# Swapping side chains in a minibinder against a response regulator receiver domain

The target is a bacterial response regulator receiver domain-containing protein.

Target sequence: MTTAQTVLIVEDEFLIRLSACETFTEAGFVVLQAESGEQAVEILSDDSQIDVVFTDIRLGGALTGWDVAEEARIKRPDVRVIYASGNAIDPTRNVSGSQFFGKPYDPEVIVDACRRPAAR

Starting binder: HPKTYRLIITDDELVVYAEDGRELARLEAELSGPLVEALGVKPEDLIMTEQQARAFAKMMIREAEARLSPEQYEQVKAAMEAVLADVQ

This is the structural model for those sequences.
């Protein structure tokens, strides 16, 4: 019996977040969602099991996806991190072992990435 | 040629329109408010793809079952099923 993975999806645009959440839910993930970096950090301060953080880099508030990923790794050093990025990517802040996907992305592709063993 | 849908959320109601302008669903705030709050969406006027409209309708039904009375749930379900029927 395979234990379901938990994903935290961080995306400030409702329709993009909605599509990603539904795709992961249909794929059997337990889905937590945040509409801002601040909300994501609040969730991450909890003791909840989170196996994947899937975050847009640019979020509408003061915190970015960089900040979210860094926060996630404090309590969860092996958490899988996947960034969604727009037209310009500055990878100088990505956490180790993370992946990037360009927008627009197909949420099924992101789900498939989460099912592969993590790169070392 | 993929169809699009328009989602309008105000403090008073939630409405979904088909691309041709036909109203597919309308929920007053008594029904929509708890669901909109649960989904973390603010008053908005948004264009949805077919996939997004399908996902929205499914999520609204799921949240309504979890949060509303059986009678209110059936109202939301009926409205969202009209959206799902058009998306096909």

All structures and outcomes here are computed predictions, with none measured in an experiment.

## Round 1: Leu7Ile

The binder's Leu7, on strand 1, only grazes the target's Phe14. If you make Leu7Ile, predicted binding stays about where it was. Ile7 has no lasting target contact, so this position probably contributes little. The starting design remains the parent sequence.

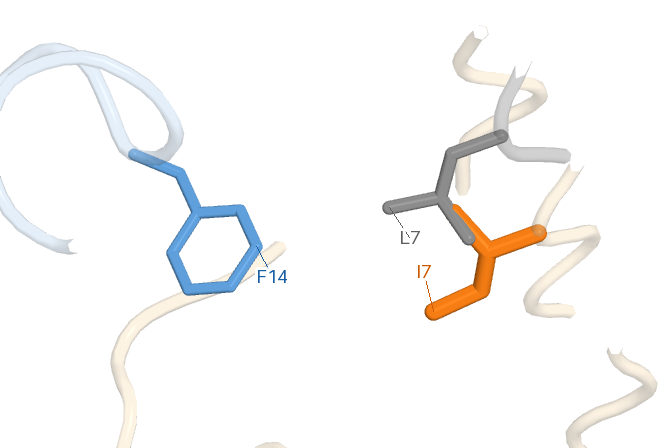
Leu7Ile near the target's Phe14, with the old side chain gray, the new one orange and target residues blue. Throughout, dashed lines are the polar contacts of just the one model drawn; the text goes by what most predictions agree on, which may be fewer bonds.

## Round 2: Lys42Pro

Lys42 sits in a binder loop and makes no stable contact with the target. This variant is predicted to bind better. Pro42 rests against the target's Phe14, a plausible gain because proline offers a nonpolar ring and stiffens the loop. The binder's Leu46 also shifts from the target's Leu15 to Phe14, while its Leu39 leaves Phe14. Lys42Pro joins the parent sequence.

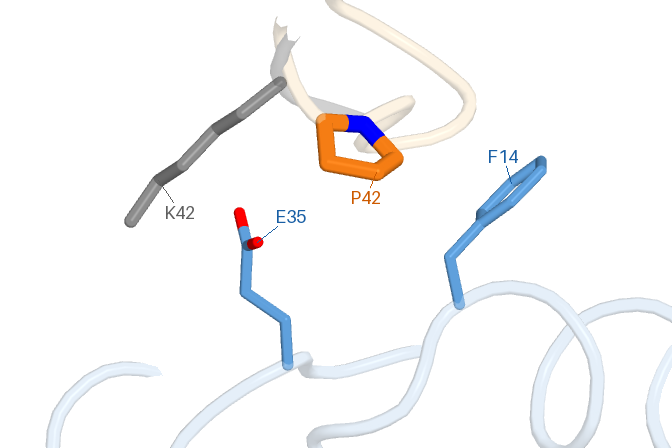
Lys42Pro with the target's Phe14 and Glu35.

## Round 3: Pro42Trp

Pro42 lies against the target's Phe14. Pro42Trp is expected to leave the binder less able to bind. Trp42 loses Phe14 and merely brushes the target's Glu35, suggesting that a large aromatic cannot take over proline's compact fit. Proline stays.

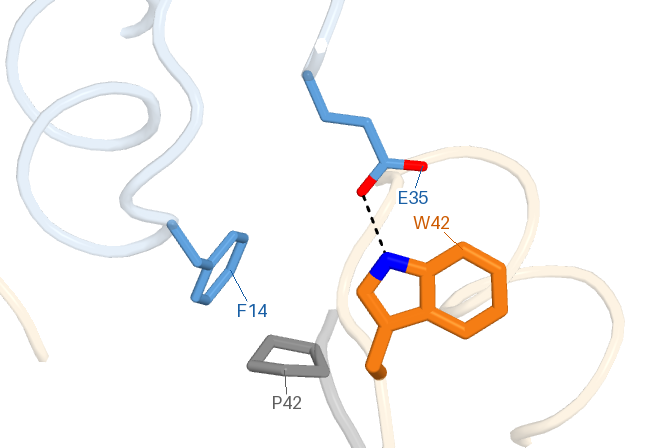
Pro42Trp with the target's Phe14 and Glu35.

## Round 4: Phe56Gln

Phe56, on the binder's helix 2, packs against the target's Leu18. With Phe56Gln, predicted binding drops sharply. Gln56 still reaches Leu18, but a flexible polar amide is probably a poor substitute for a hydrophobic ring there. The swap is dropped.

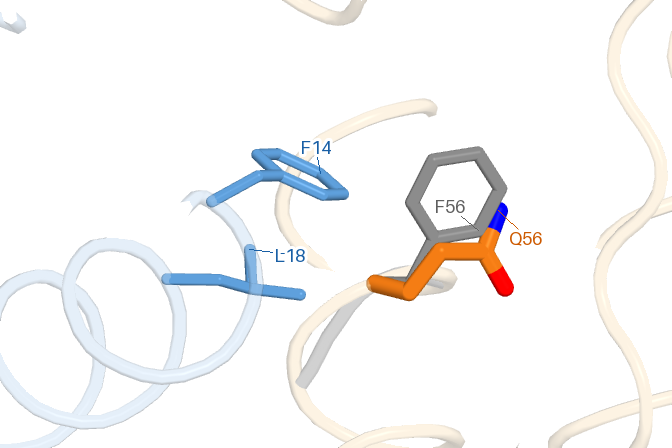
Phe56Gln with the target's Phe14 and Leu18.

## Round 5: Phe56Tyr

Phe56Tyr adds a hydroxyl to the same ring beside the target's Leu18. The variant binds worse in the model. Tyr56 touches both Phe14 and Leu18 on the target, so wider contact is not enough. Keeping the ring may limit the damage relative to glutamine, but this spot seems to disfavor polar groups. Phe56 stays.

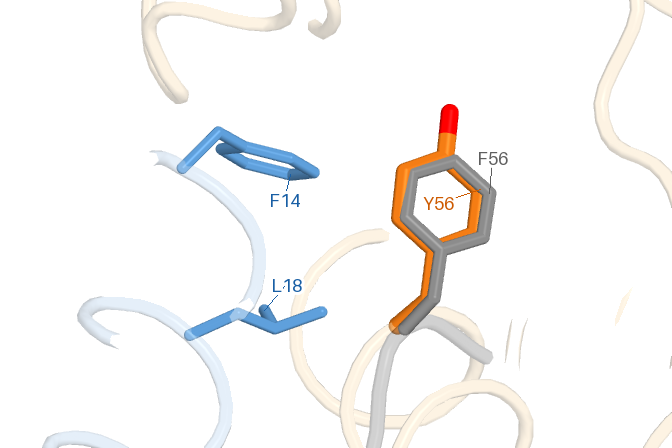
Phe56Tyr with the target's Phe14 and Leu18.

## Round 6: Ala55Arg

Ala55, on binder helix 2, nestles against the target's Leu18 and Glu22. Ala55Arg is expected to leave the binder far less able to bind. No reliable bound arrangement emerges. Although arginine could in principle pair with Glu22, it probably needs more room than the facing helices allow. It is discarded.

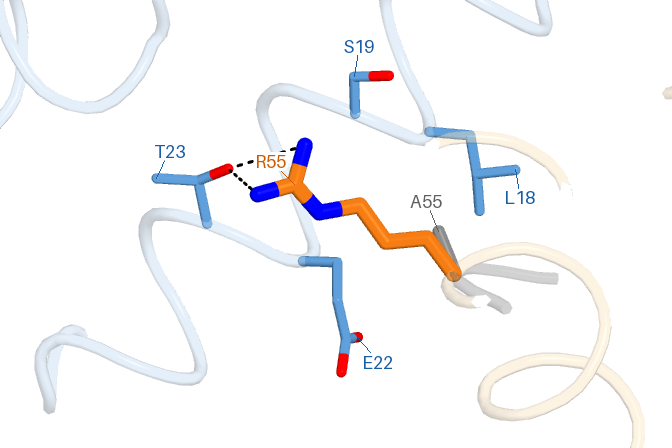
Ala55Arg with the target's Leu18, Ser19, Glu22 and Thr23.

## Round 7: Leu46Phe and Ala55His

Leu46, on binder strand 4, touches the target's Phe14, while Ala55 meets the target's Leu18 and Glu22. If you make both swaps, predicted binding goes down. Phe46 adds the target's Leu15 and His55 hydrogen-bonds to the target's Ser19, but the binder's Pro42 comes off Phe14. Added bulk may be responsible, though neither swap can be blamed individually. Neither is kept.

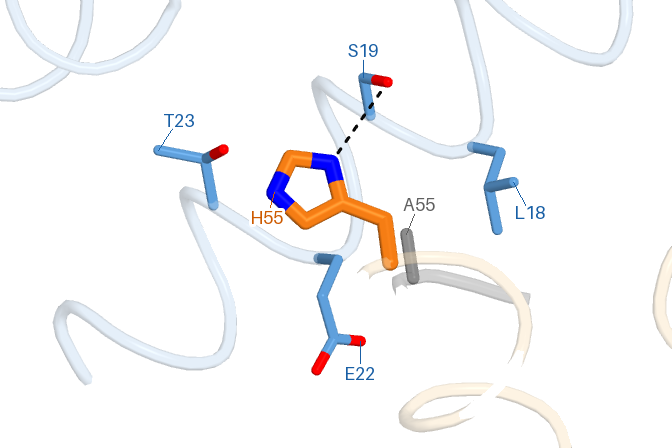
Ala55His with the target's Leu18, Ser19, Glu22 and Thr23.

## Round 8: Gln52Met

Gln52, on binder helix 2, leans on the target's Leu15. The Gln52Met variant is predicted to bind much worse. Met52 reaches the target's Ile16 as well, but the binder's Gly40 loses its backbone hydrogen bond to the target's Arg17, and its Pro42 and Ala55 leave the target's Phe14 and Leu18, respectively. Methionine may shift how the whole binder sits. Gln52 stays.

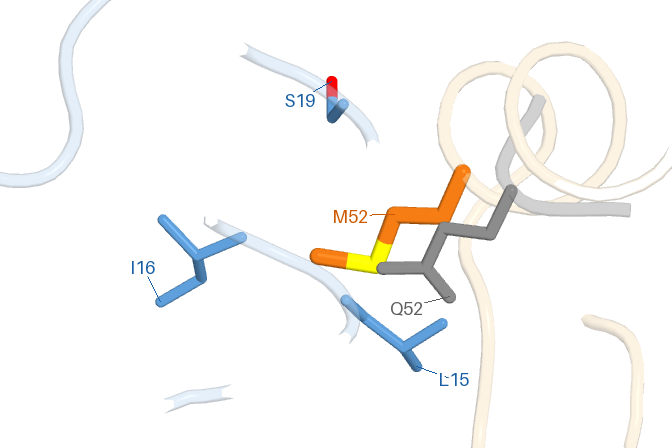
Gln52Met with the target's Leu15, Ile16 and Ser19.

## Round 9: Ala55Met

Ala55Met puts a long, uncharged side chain where alanine meets the target's Leu18 and Glu22. It is expected to weaken binding greatly. Met55 keeps those contacts and adds the target's Ser19, while the binder's Lys58 loses a salt bridge to Glu22. Every larger residue tried here accompanies a predicted loss, which points to limited space. Alanine stays.

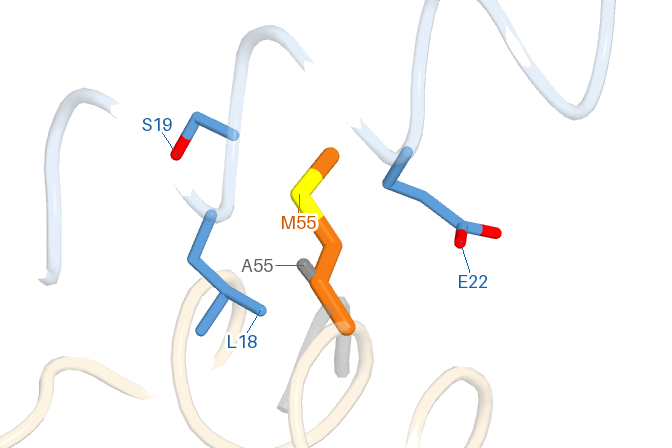
Ala55Met with the target's Leu18, Ser19 and Glu22.

## Round 10: Leu46Ile

The binder's Leu46 packs against the target's Phe14. If you make Leu46Ile, predicted binding goes up. Ile46 spans the target's Phe14 and Leu15 without disturbing other contacts. Its beta-branched shape suits a strand and may fit this hydrophobic pair without extra bulk. Leu46Ile enters the parent sequence.

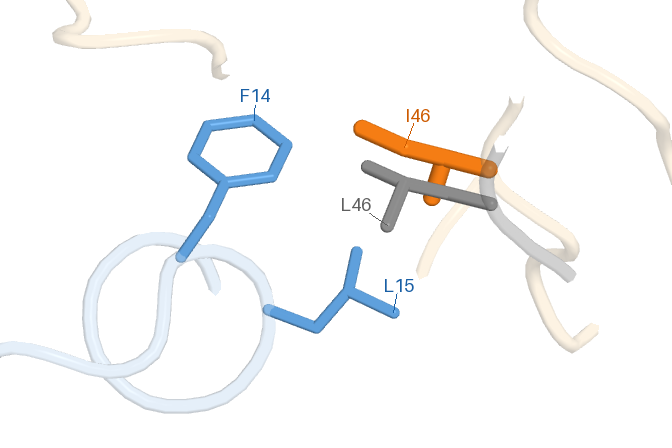
Leu46Ile with the target's Phe14 and Leu15.

## Round 11: Ala53Ser and Glu63His

Ala53 and Glu63 lie on binder helix 2, and neither consistently touches the target. The double variant is predicted to bind better. The new residues make no steady contact either, and the binder's Leu39 loses its backbone hydrogen bond to the target's Arg17. The contacts do not explain the gain, and neither swap can be credited alone. Both join the parent sequence.

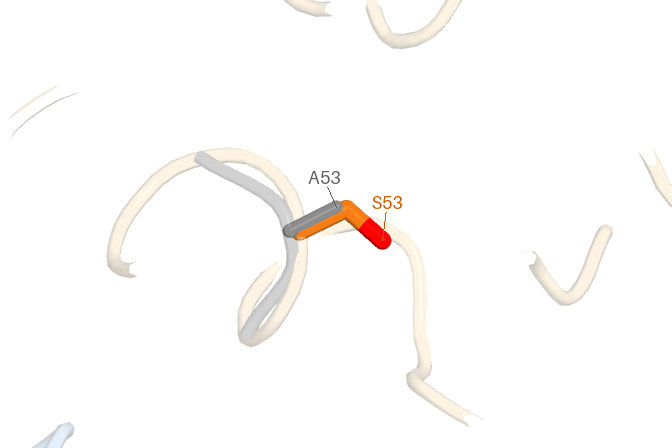
Ala53Ser, with no target residue near enough to draw.

## Round 12: Pro42Lys

Pro42Lys returns lysine to the loop position where proline meets the target's Phe14. It is expected to leave the binder less able to bind. Lys42 forms a salt bridge with the target's Glu35 but gives up Phe14, and the binder's Met59 leaves the target's Cys21. A charge pair that must compete with water may be worth less than the nonpolar contact. Proline stays.

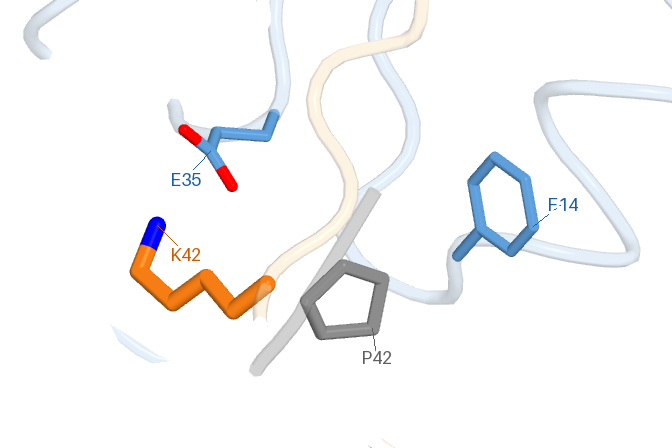
Pro42Lys with the target's Phe14 and Glu35.

## Round 13: Ala38Val and Gln52Arg

Ala38, on binder helix 1, makes a backbone hydrogen bond to the target's Gln33, and Gln52 touches the target's Leu15. With both swaps, predicted binding falls steeply. Val38 and Arg52 retain those contacts, though the binder's Met59 leaves the target's Cys21. Crowding at either position is possible, but the contacts reveal little and the effects cannot be separated. Both are dropped.

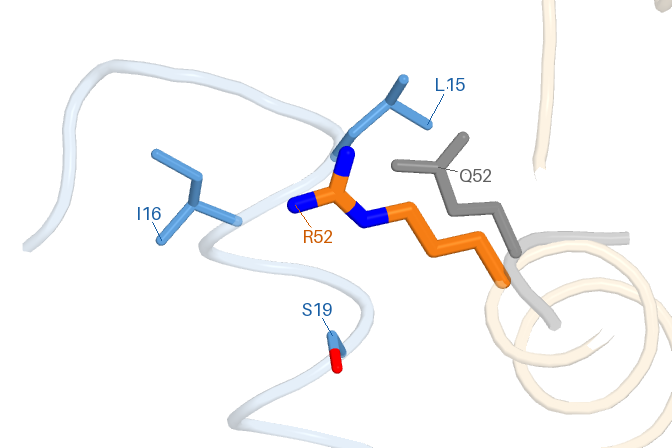
Gln52Arg with the target's Leu15, Ile16 and Ser19.

## Round 14: Gln52Leu and Phe56Asn

On binder helix 2, Gln52 meets the target's Leu15 and Phe56 meets its Leu18. This variant is predicted to bind far worse. The model finds no dependable placement for it. Each position has already fared badly when swapped alone, so either change could be responsible. Neither is kept.

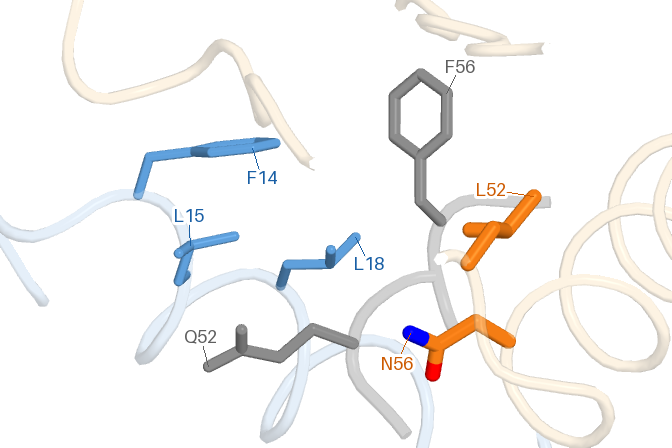
Gln52Leu and Phe56Asn laid onto the parent's pose, with the target's Phe14, Leu15 and Leu18.

## Round 15: Met59Arg

Met59, on binder helix 2, lies across the target's Leu18, Cys21, Glu22 and Thr25. Met59Arg is expected to leave the binder about as able to bind as before. Arg59 keeps much of that packing, forms a salt bridge with Glu22, and hydrogen-bonds to Thr25 and the Cys21 backbone. The cost of stripping water from these polar groups may cancel the benefit. The parent sequence keeps methionine.

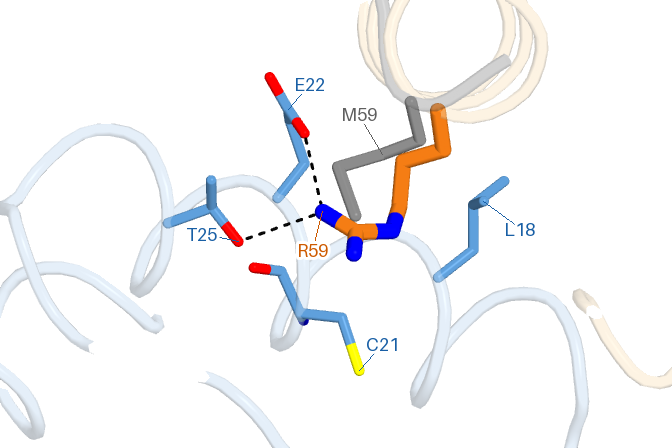
Met59Arg with the target's Leu18, Cys21, Glu22 and Thr25.

## Round 16: Ile46Gly

The binder's Ile46 covers the target's Phe14 and Leu15. If you make Ile46Gly, predicted binding plunges. The complex no longer has a convincing pose. Glycine removes the hydrophobic side chain and may loosen strand 4 as well. Isoleucine stays.

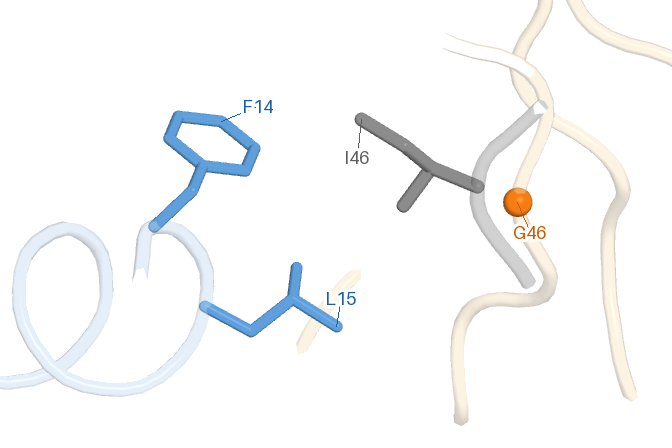
Ile46Gly laid onto the parent's pose, with the target's Phe14 and Leu15.

## Round 17: Ala38Phe

The binder's Ala38 makes a backbone hydrogen bond to the target's Gln33. The Ala38Phe variant binds much worse in the model. That bond disappears, Phe38 finds no steady partner, and the binder's Phe56 leaves the target's Leu18. The large ring probably forces the binder into a different position. It is discarded.

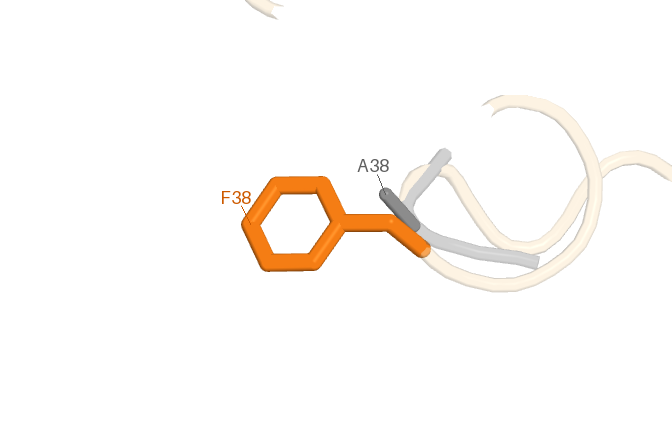
Ala38Phe, with the old binder laid onto the new pose and no target residue near enough to draw.

## Round 18: Leu31Ile and Pro42Lys

Leu31, on binder helix 1, has no stable target contact, while Pro42 rests on the target's Phe14. Together these swaps are expected to leave the binder less able to bind. Ile31 gains no contact, and Lys42 only skims the target's Glu35. Since Pro42Lys alone also lowers predicted binding, losing proline is the likely cause. Neither swap is kept.

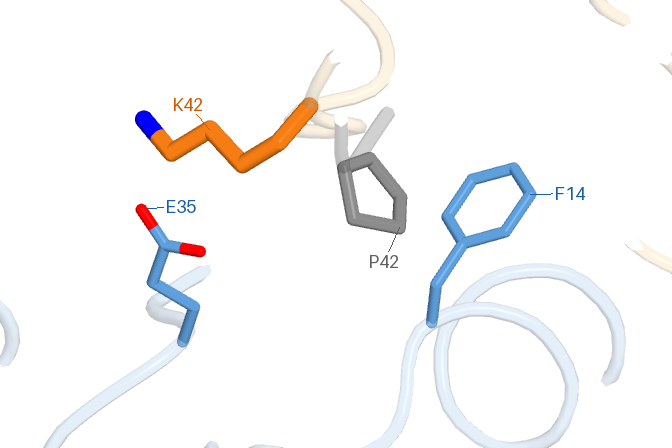
Pro42Lys with the target's Phe14 and Glu35.

## The final design

The best design carries Lys42Pro, Leu46Ile, Ala53Ser and Glu63His. It is predicted to bind far better than the start, with a confidently modelled interface.

Final binder: HPKTYRLIITDDELVVYAEDGRELARLEAELSGPLVEALGVPPEDIIMTEQQSRAFAKMMIRHAEARLSPEQYEQVKAAMEAVLADVQ

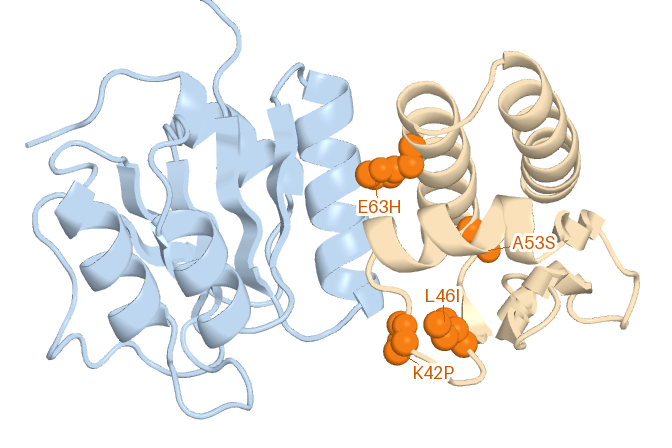
The final complex, with the target pale blue, the binder pale orange and side chains that differ from the start as orange spheres.

## What this target wants from a binder

The predictions favor close nonpolar packing over the target's Phe14, Leu15 and Leu18. The binder's Val41 and Pro42 meet Phe14, its Ile46 spans Phe14 and Leu15, its Met48 and Gln52 meet Leu15, and its Phe56 rests on Leu18. Proline is preferred at 42, a branched hydrophobic residue at 46, glutamine at 52 and an aromatic ring without polar groups at 56.

Small residues are favored at binder positions 55, facing the target's Leu18 and Glu22, and 38. Backbone hydrogen bonds from the binder's Ala38 and Gly40 reach the target's Gln33 and Arg17, respectively. Binder position 59 accepts a long side chain, methionine or arginine, along the target's helix, while the binder's Arg62 rests on the target's Thr25.

The predictions argue against bulk at 38 or 55, polarity at 56, glycine at 46, and trading the Phe14 contact at 42 for a salt bridge. Extra contacts alone are a poor guide, since several variants gain them while predicted binding falls.